Q: The target is a bacterial YgiT-type zinc finger domain-containing protein: MENTKCHFCGKEEFEERHVEYVYRRDGKYLIIRNVPCEVCLSCGERYYPAEALLAIEKRFKAIHEKHELPQQTVKVPIEAFAAK

The starting minibinder is: LILIIKLLKGKGWSKVKKRVYDEVVKELKKQMKKLSKKEQEKIKEVLKLLEILMENADKLSKDEIQEIFMKIVKILYELFGGDKVYVAASQDQQ

In silico complex, binder last:
Amino acid sequence: MENTKCHFCGKEEFEERHVEYVYRRDGKYLIIRNVPCEVCLSCGERYYPAEALLAIEKRFKAIHEKHELPQQTVKVPIEAFAAK
Amino acid sequence: LILIIKLLKGKGWSKVKKRVYDEVVKELKKQMKKLSKKEQEKIKEVLKLLEILMENADKLSKDEIQEIFMKIVKILYELFGGDKVYVAASQDQQ
């Protein structure tokens, strides 16, 4: 597992974190919690294992294309910005 | 092994995006020297997909860009395994 230098800022300061990932495609959403990633502590860039991203995509397709049941759902309000 | 495909929209990232792309291409070509002919063809496919992203991001939809990105991730995972490939991905790129 190799994270010698961040490709964006060049620092070697990484920390493993488990984060929430929102996958969005074709107007549909999936929220995955506890996704492992390495986070550059200097610039905040998140580096995900390829296996994690592929698992998220597979789960997205299973739910939205193959109609498998998610573990839970939530209601998400949608509003237009009302600055005027 | 860190392979970075970050889809950037005009926020002053163009120089960083090009530099990162060049570094990834260089690393992939280095890895090709250690691989079979069949595996080298897969790296060549990844290189073509990366070039499409770099040259056509403004012509491709967000979903098309993500689809190409996930193809690259899958090929690299198959070649090198999940514990050796890390990919930078921004949450909810606008």
């Amino acid at each position: 597992m190799e994270n010698t230098k961040c490709h964006f800022c060049g620092k070697e300061e990484f920390e493993e974190r488990h984060v929430e990932y929102v996958y969005r495609r074709d107007g549909k959403y999936l929220i995955i919690r506890n996704v492992p990633c390495e986070v550059c502590l200097s610039c905040g860039e998140r580096y995900y294992p390829a296996e994690a991203l592929l698992a998220i995509e597979k789960r997205f397709k299973a739910i939205h294309e193959k109609h498998e049941l998610p573990q839970q759902t939530v209601k998400v309000p949608i509003e237009a910005f009302a600055a005027k | 092994l860190i392979l970075i495909i970050k889809l950037l929209k005009g926020k002053g990232w163009s120089k960083v995006k090009k530099r990162v792309y060049d570094e990834v291409v260089k690393e992939l070509k280095k890895q090709m020297k250690k691989l079979s002919k069949k595996e080298q063809e897969k790296i060549k496919e990844v290189l073509k997909l990366l070039e499409i992203l770099m040259e056509n991001a403004d012509k491709l939809s967000k979903d098309e860009i993500q689809e190409i990105f996930m193809k690259i991730v899958k090929i690299l995972y198959e070649l090198f395994g999940g514990d050796k490939v890390y990919v930078a991905a921004s949450q909810d790129q606008q």

A: Every structure and binding outcome here is predicted by modeling, not measured.

Q: The first design gives the binder lysine in place of Leu3, arginine in place of Lys6 and lysine in place of Tyr86. Leu3 has no steady contact, Lys6 pairs with the target's Glu45, and second-strand Tyr86 rests against its Met1, Glu38 and Tyr47 through Pro49. What happens?

A: It ranks worse, so the start remains the current lead. Lys3 reaches the target's Asn3, but Arg6 loses Glu45, and Lys86 keeps only a salt bridge to Glu38, probably a poor trade for broad ring packing.

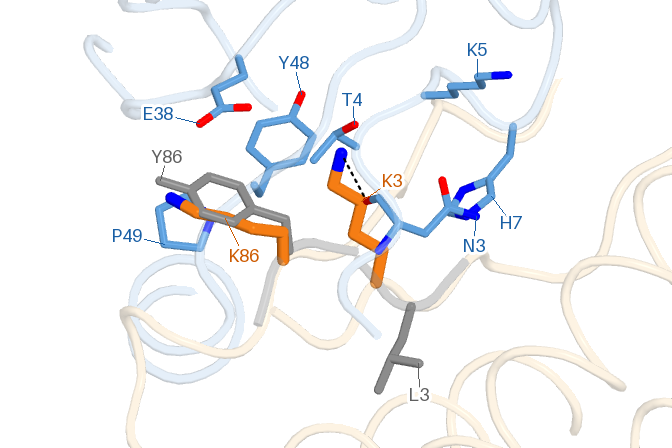
Lysines in place of Leu3 and Tyr86 near the target's Asn3 and Glu38, with old side chains gray, new ones orange and target residues blue. Dashes in these pictures mark polar contacts in a single prediction; the text counts only contacts that most of the models share.

Q: What about isoleucine in place of Leu1, glutamine in place of Glu67 and lysine in place of Val73? Only Val73, on the third helix, has steady contacts, with the target's Ala50 and Leu54.

A: Computed binding drops sharply, and no reliable complex emerges. Pushing a charge against that nonpolar patch is a plausible cause.

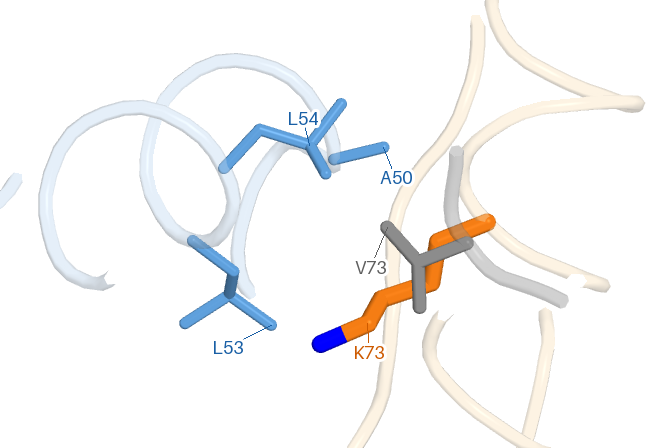
Lysine in place of Val73, by the target's Ala50, Leu53 and Leu54.

Q: And tyrosine in place of Leu1, serine in place of Ile2 and glutamine in place of Asp83? The first two graze the target's Glu2; Asp83 has no partner.

A: The ranking hardly moves, and the current lead stays. None of the new side chains makes lasting contact, which may explain the tolerance.

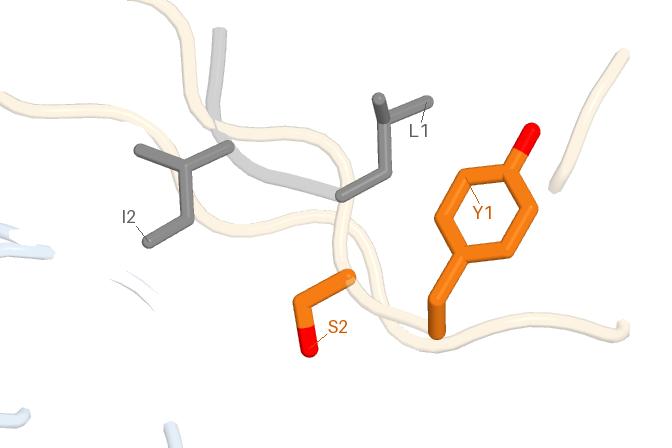
Tyrosine in place of Leu1 and serine in place of Ile2, with the old binder overlaid on the new pose.

Q: Next come phenylalanine in place of Leu1, leucine in place of Val20, methionine in place of Glu23 and histidine in place of Asp83. On the first helix, Val20 touches the target's His7 and Phe8, and Glu23 hydrogen-bonds to His7.

A: Computed binding is about level, and nothing carries forward. Leu20 and Met23 both lie against His7, so the lost hydrogen bond seems dispensable.

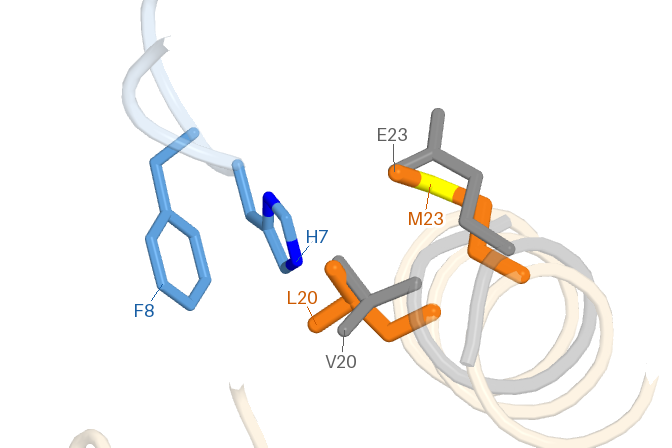
Leucine in place of Val20 and methionine in place of Glu23, beside the target's His7 and Phe8.

Q: How about asparagine in place of Val24, aspartate in place of Glu67, phenylalanine in place of Val87 and histidine in place of Asp92? Only Val87 is engaged, touching the target's Leu53 and pairing backbones with Tyr48.

A: This ranks better and becomes the current lead, with all four substitutions. Phe87 keeps the pairing and also covers the target's Ala50, while Asp67 forms a salt bridge with Arg25. Fuller packing and the charge pair could both contribute.

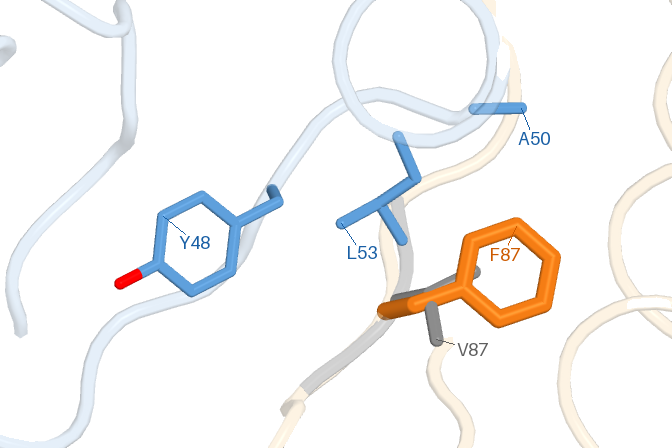
Phenylalanine in place of Val87, among the target's Tyr48, Ala50 and Leu53.

Q: Now take glutamate in place of Leu3, phenylalanine in place of Leu7, asparagine in place of Asp67 and alanine in place of Phe69. The leucines lack steady partners, Asp67 holds the target's Arg25, and Phe69 meets its Leu53.

A: The predicted effect is strongly negative. Glu3 hydrogen-bonds to the target's His7, but neutral Asn67 loses the salt bridge and little Ala69 cannot reach Leu53. Those losses probably outweigh the gain.

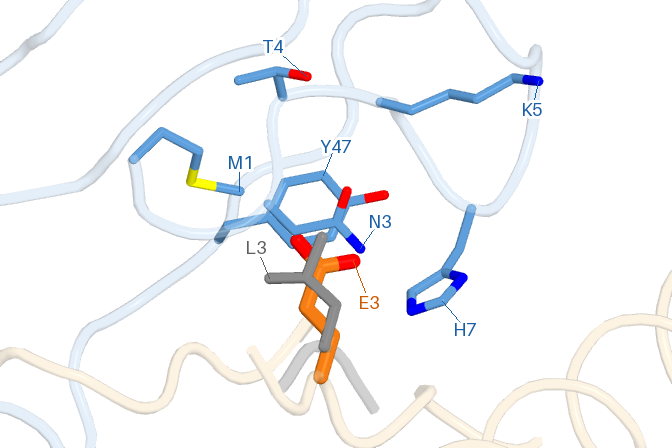
Glutamate in place of Leu3, near the target's Asn3, His7 and Tyr47.

Q: What of methionine in place of Ile5, serine in place of Val73, glutamate in place of Asp83 and histidine in place of Ala88? Val73 touches the target's Ala50, Leu53 and Leu54, and Ala88 its Glu45 and Tyr47; the others are unengaged.

A: By the model, it is far less likely to bind. His88 adds a hydrogen bond to Glu45, but Ser73 retains only Leu54. A small polar group probably covers that greasy surface poorly.

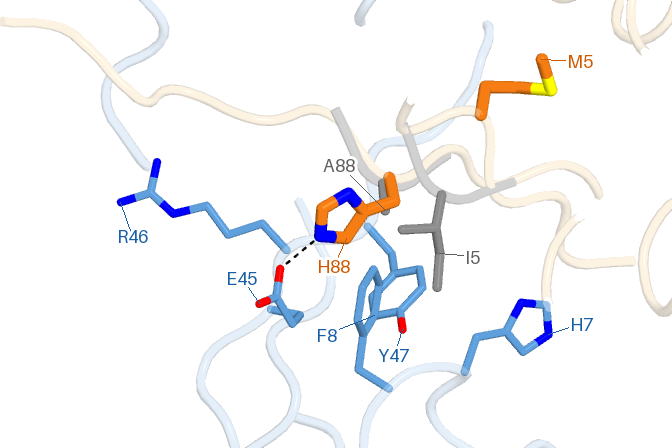
Histidine in place of Ala88 and methionine in place of Ile5, with the target's Phe8, Glu45 and Tyr47.

Q: And arginine in place of Lys6, histidine in place of Glu23 and arginine in place of Lys74? In the current lead, Lys6 is unengaged, Glu23 brushes the target's His7, and third-helix Lys74 skims its Leu54.

A: Computed binding goes up, and all three enter the current lead. His23 stacks against and hydrogen-bonds to His7. Arg74 lies along Leu54 and forms a salt bridge with the target's Glu57, suiting a spot where nonpolar surface meets an acid. Arg6 finds no partner, so the other two are likelier contributors.

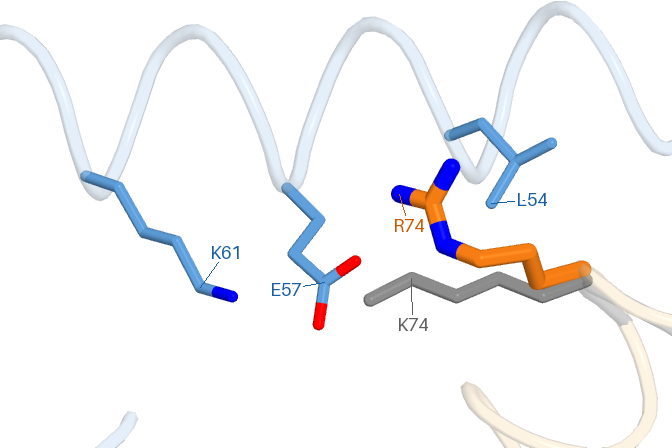
Arginine in place of Lys74, near the target's Leu54, Glu57 and Lys61.

Q: Consider isoleucine in place of Gln66, methionine in place of Tyr86, methionine in place of Phe87 and histidine in place of Ser90. Gln66 hydrogen-bonds to the target's Arg24 backbone, the rings cover the region around its Tyr48, and Ser90 grazes Glu45.

A: It ranks much worse. Ile66 cannot make that hydrogen bond, Met86 loses the target's Met1, and Met87 its Ala50. Flexible chains may fill these sites less well than rings.

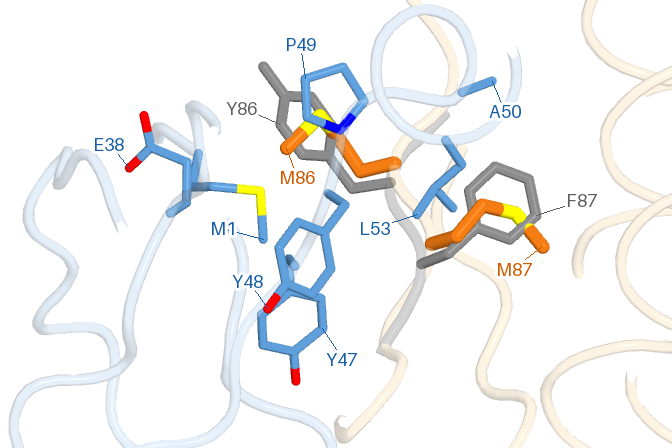
Methionines in place of Tyr86 and Phe87, around the target's Tyr47, Tyr48 and Pro49.

Q: What about isoleucine in place of Leu3, asparagine in place of Tyr77, phenylalanine in place of Gly82 and tryptophan in place of Phe87? Leu3 now touches the target's Met1, Thr4 and Tyr47. Tyr77 covers its Ala50, Glu51 and Leu54, near loop residue Gly82 and Phe87.

A: A much weaker binder is expected. Phe82 reaches Glu51 and Leu54, but Ile3 disengages, Asn77 keeps only Leu54, and Trp87 loses the backbone pairing with the target's Tyr48. Tryptophan may be too bulky there.

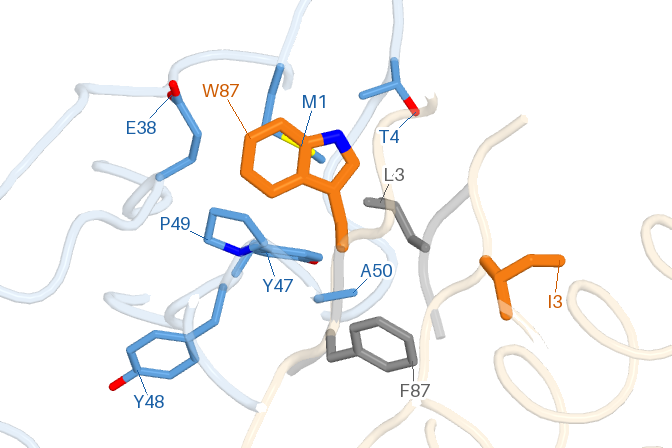
Tryptophan in place of Phe87 and isoleucine in place of Leu3, with the target's Met1, Tyr47 and Tyr48.

Q: Then valine in place of Tyr77, phenylalanine in place of Tyr86, glutamate in place of Phe87 and lysine in place of Gln91? Besides the three rings, this involves a loop residue that touches the target's Tyr21 and hydrogen-bonds to its Val22 backbone.

A: Computed binding falls steeply. Glu87 hydrogen-bonds to Tyr21, but Lys91 loses both contacts, Phe86 loses the target's Glu38, and neither Val77 nor Glu87 covers its Ala50. Thinner packing and an acid beside the target's Leu53 may both cost.

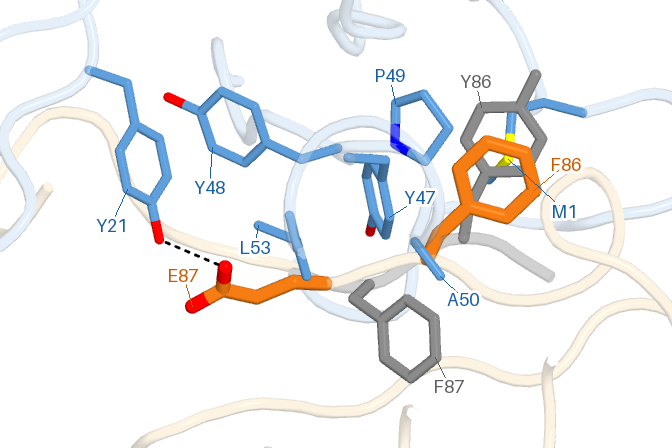
Phenylalanine in place of Tyr86 and glutamate in place of Phe87, near the target's Tyr21, Tyr48 and Leu53.

Q: Suppose we have phenylalanine in place of Arg6, arginine in place of Asp63, valine in place of Tyr86 and tyrosine in place of Ala88. Arg6 is free, third-helix Asp63 pairs with the target's Arg24, and Tyr86 and Ala88 flank its Tyr47.

A: The model finds binding far less likely. Arg63 pairs with the target's Asp26 but sits near its like-charged Arg25. Val86 makes only glancing contact and Tyr88 shifts to the target's Tyr48, suggesting a poorly seated strand.

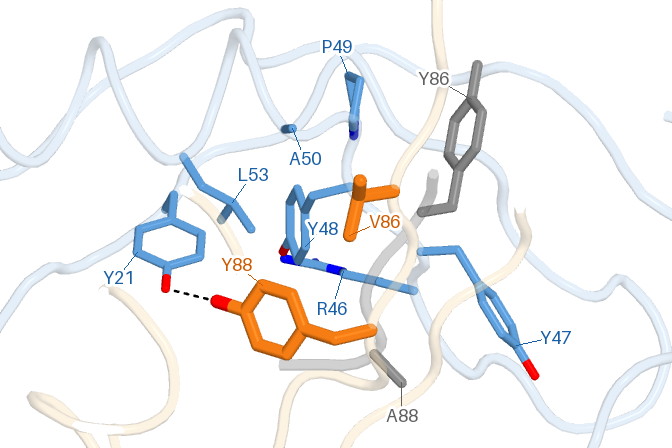
Tyrosine in place of Ala88 and valine in place of Tyr86, along the target's Arg46 through Pro49.

Q: How about tyrosine in place of Val73, methionine in place of Arg74, isoleucine in place of Tyr86 and histidine in place of Ala88? The first two meet the target's helix around Leu54, the others its strand around Tyr47.

A: It ranks far worse, without a trustworthy pose to explain why. Crowding at two formerly small positions is one possibility.

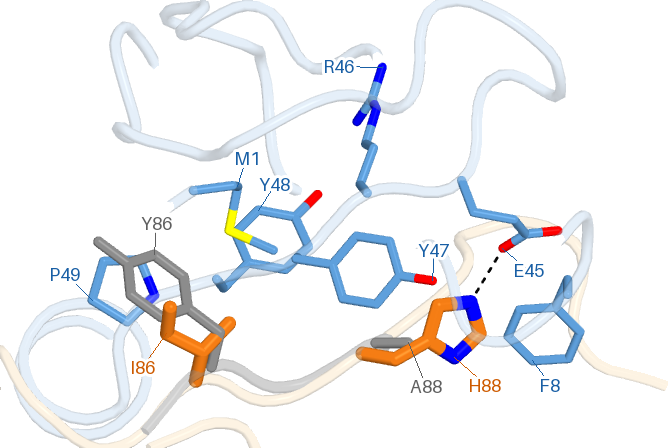
Isoleucine in place of Tyr86 and histidine in place of Ala88, by the target's Phe8 and Tyr47.

Q: And proline in place of Ile4, lysine in place of Tyr86 and histidine in place of Gln91? Ile4 is currently unengaged, while Tyr86 spans the target's Met1 to Pro49 patch and Gln91 holds its Tyr21 and Val22.

A: The predicted effect is negative. Pro4 meets the target's His7 and Phe8, and Lys86 pairs with Glu38, but His91 drifts off. Again, a salt bridge appears not to repay the lost ring.

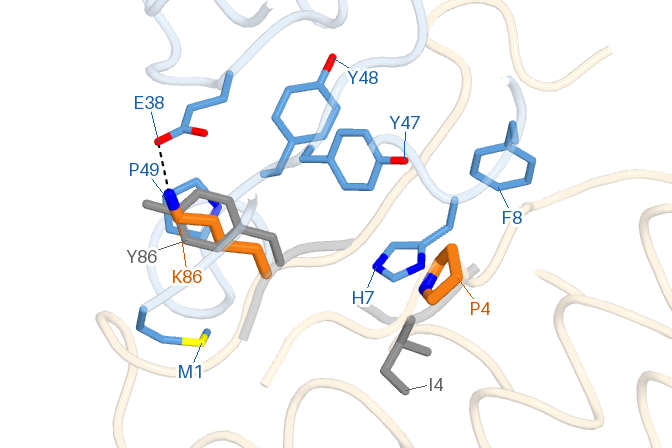
Lysine in place of Tyr86 and proline in place of Ile4, near the target's Glu38, His7 and Phe8.

Q: What of methionine in place of Leu3, methionine in place of Phe87 and glutamine in place of Ala89? Leu3 touches the target's Met1, Thr4 and Tyr47, Phe87 its Ala50 and Leu53, and Ala89 its Tyr48.

A: Computed binding goes down, although Met3 keeps the same partners and Gln89 adds hydrogen bonds to the target's Tyr21 and Arg46. Met87 loses Ala50, perhaps the decisive change, though the contacts do not settle it.

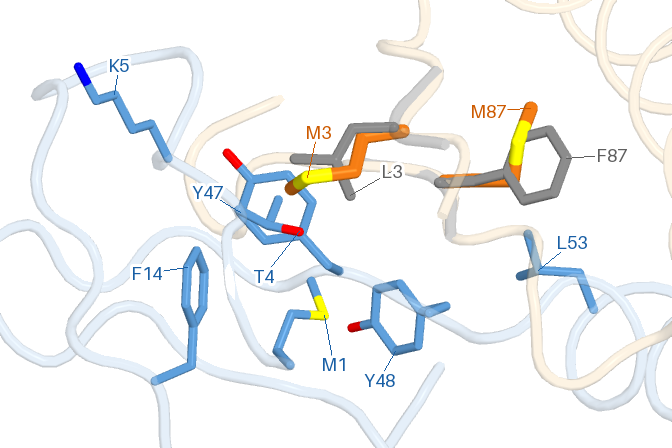
Methionines in place of Leu3 and Phe87, with the target's Thr4, Tyr47 and Leu53.

Q: Now proline in place of Ile5, isoleucine in place of Val73 and leucine in place of Ala88? First-strand Ile5 now rests on the target's His7 and Phe8, Val73 on its helix, and Ala88 on its Phe8, Glu45 and Tyr47.

A: This is expected to bind much more weakly. Ile73 and Leu88 keep the old contacts, but Pro5 loses both. Proline, lacking a backbone NH, may distort the strand, and the larger side chains may crowd.

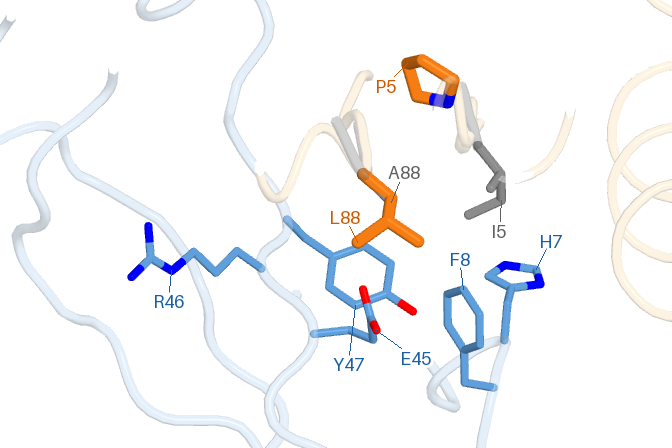
Leucine in place of Ala88 and proline in place of Ile5, beside the target's His7, Phe8 and Tyr47.

Q: And lysine in place of Leu3, arginine in place of Tyr86, valine in place of Phe87 and histidine in place of Gln91? Leu3 and Tyr86 share the target's Met1 and Tyr47, Phe87 covers its Ala50 and Leu53, and Gln91 meets its Tyr21.

A: It ranks worse. Lys3 hydrogen-bonds to the target's Asn3 and Arg86 pairs with Glu38, but both leave Met1, Val87 loses Ala50, and His91 detaches. The polar gains probably fall short of the lost packing.

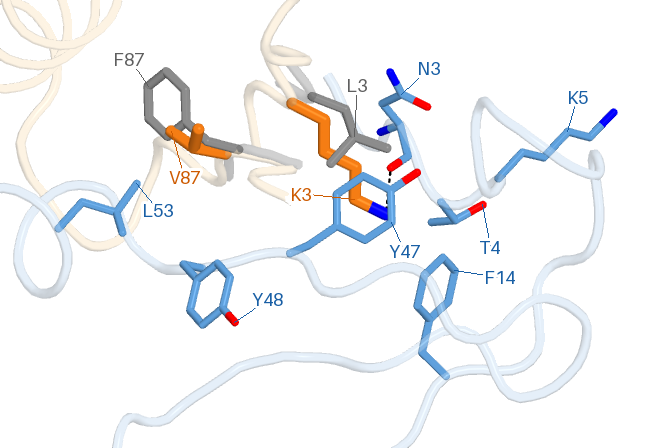
Valine in place of Phe87 and lysine in place of Leu3, near the target's Asn3, Tyr48 and Leu53.

Q: Which design comes out best?

A: The eighth, which ranks far better than the start and carries Arg6, His23, Asn24, Asp67, Arg74, Phe87 and His92: LILIIRLLKGKGWSKVKKRVYDHNVKELKKQMKKLSKKEQEKIKEVLKLLEILMENADKLSKDEIQDIFMKIVRILYELFGGDKVYFAASQHQQ

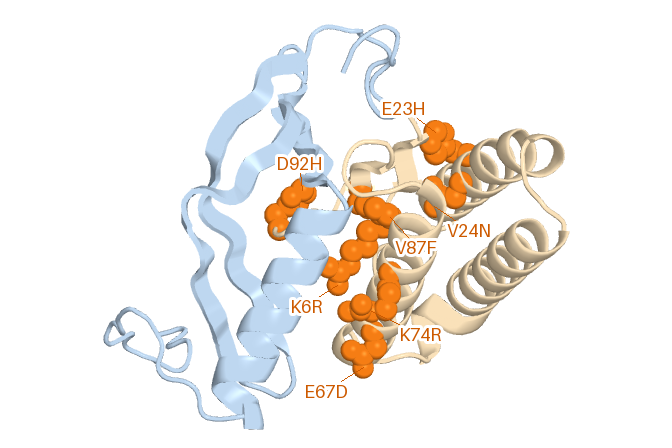
The final complex, target pale blue and binder pale orange, with side chains that differ from the start as orange spheres.

Q: What does this target want from a binder?

A: The predictions favor a strand pairing with the target's Tyr48 and Ala50, carrying Tyr86, Phe87 and a small Ala88. Alongside, the binder's Phe69, Met70, Val73 and Tyr77 supply hydrophobic cover for the target's Ala50, Leu53 and Leu54.

At the edges, they favor acids at binder positions 63 and 67 facing the target's Arg24 and Arg25, Arg74 facing its Glu57, and glutamines at 66 and 91 bonding to its backbone. The binder's Leu3, Ile5 and His23 cover the target's N-terminal region.

They disfavor replacing the interface rings, changing Val73, enlarging Ala88, putting proline in the first strand, or trading broad packing for one charge pair. Since substitutions always come in groups, each individual preference remains an inference.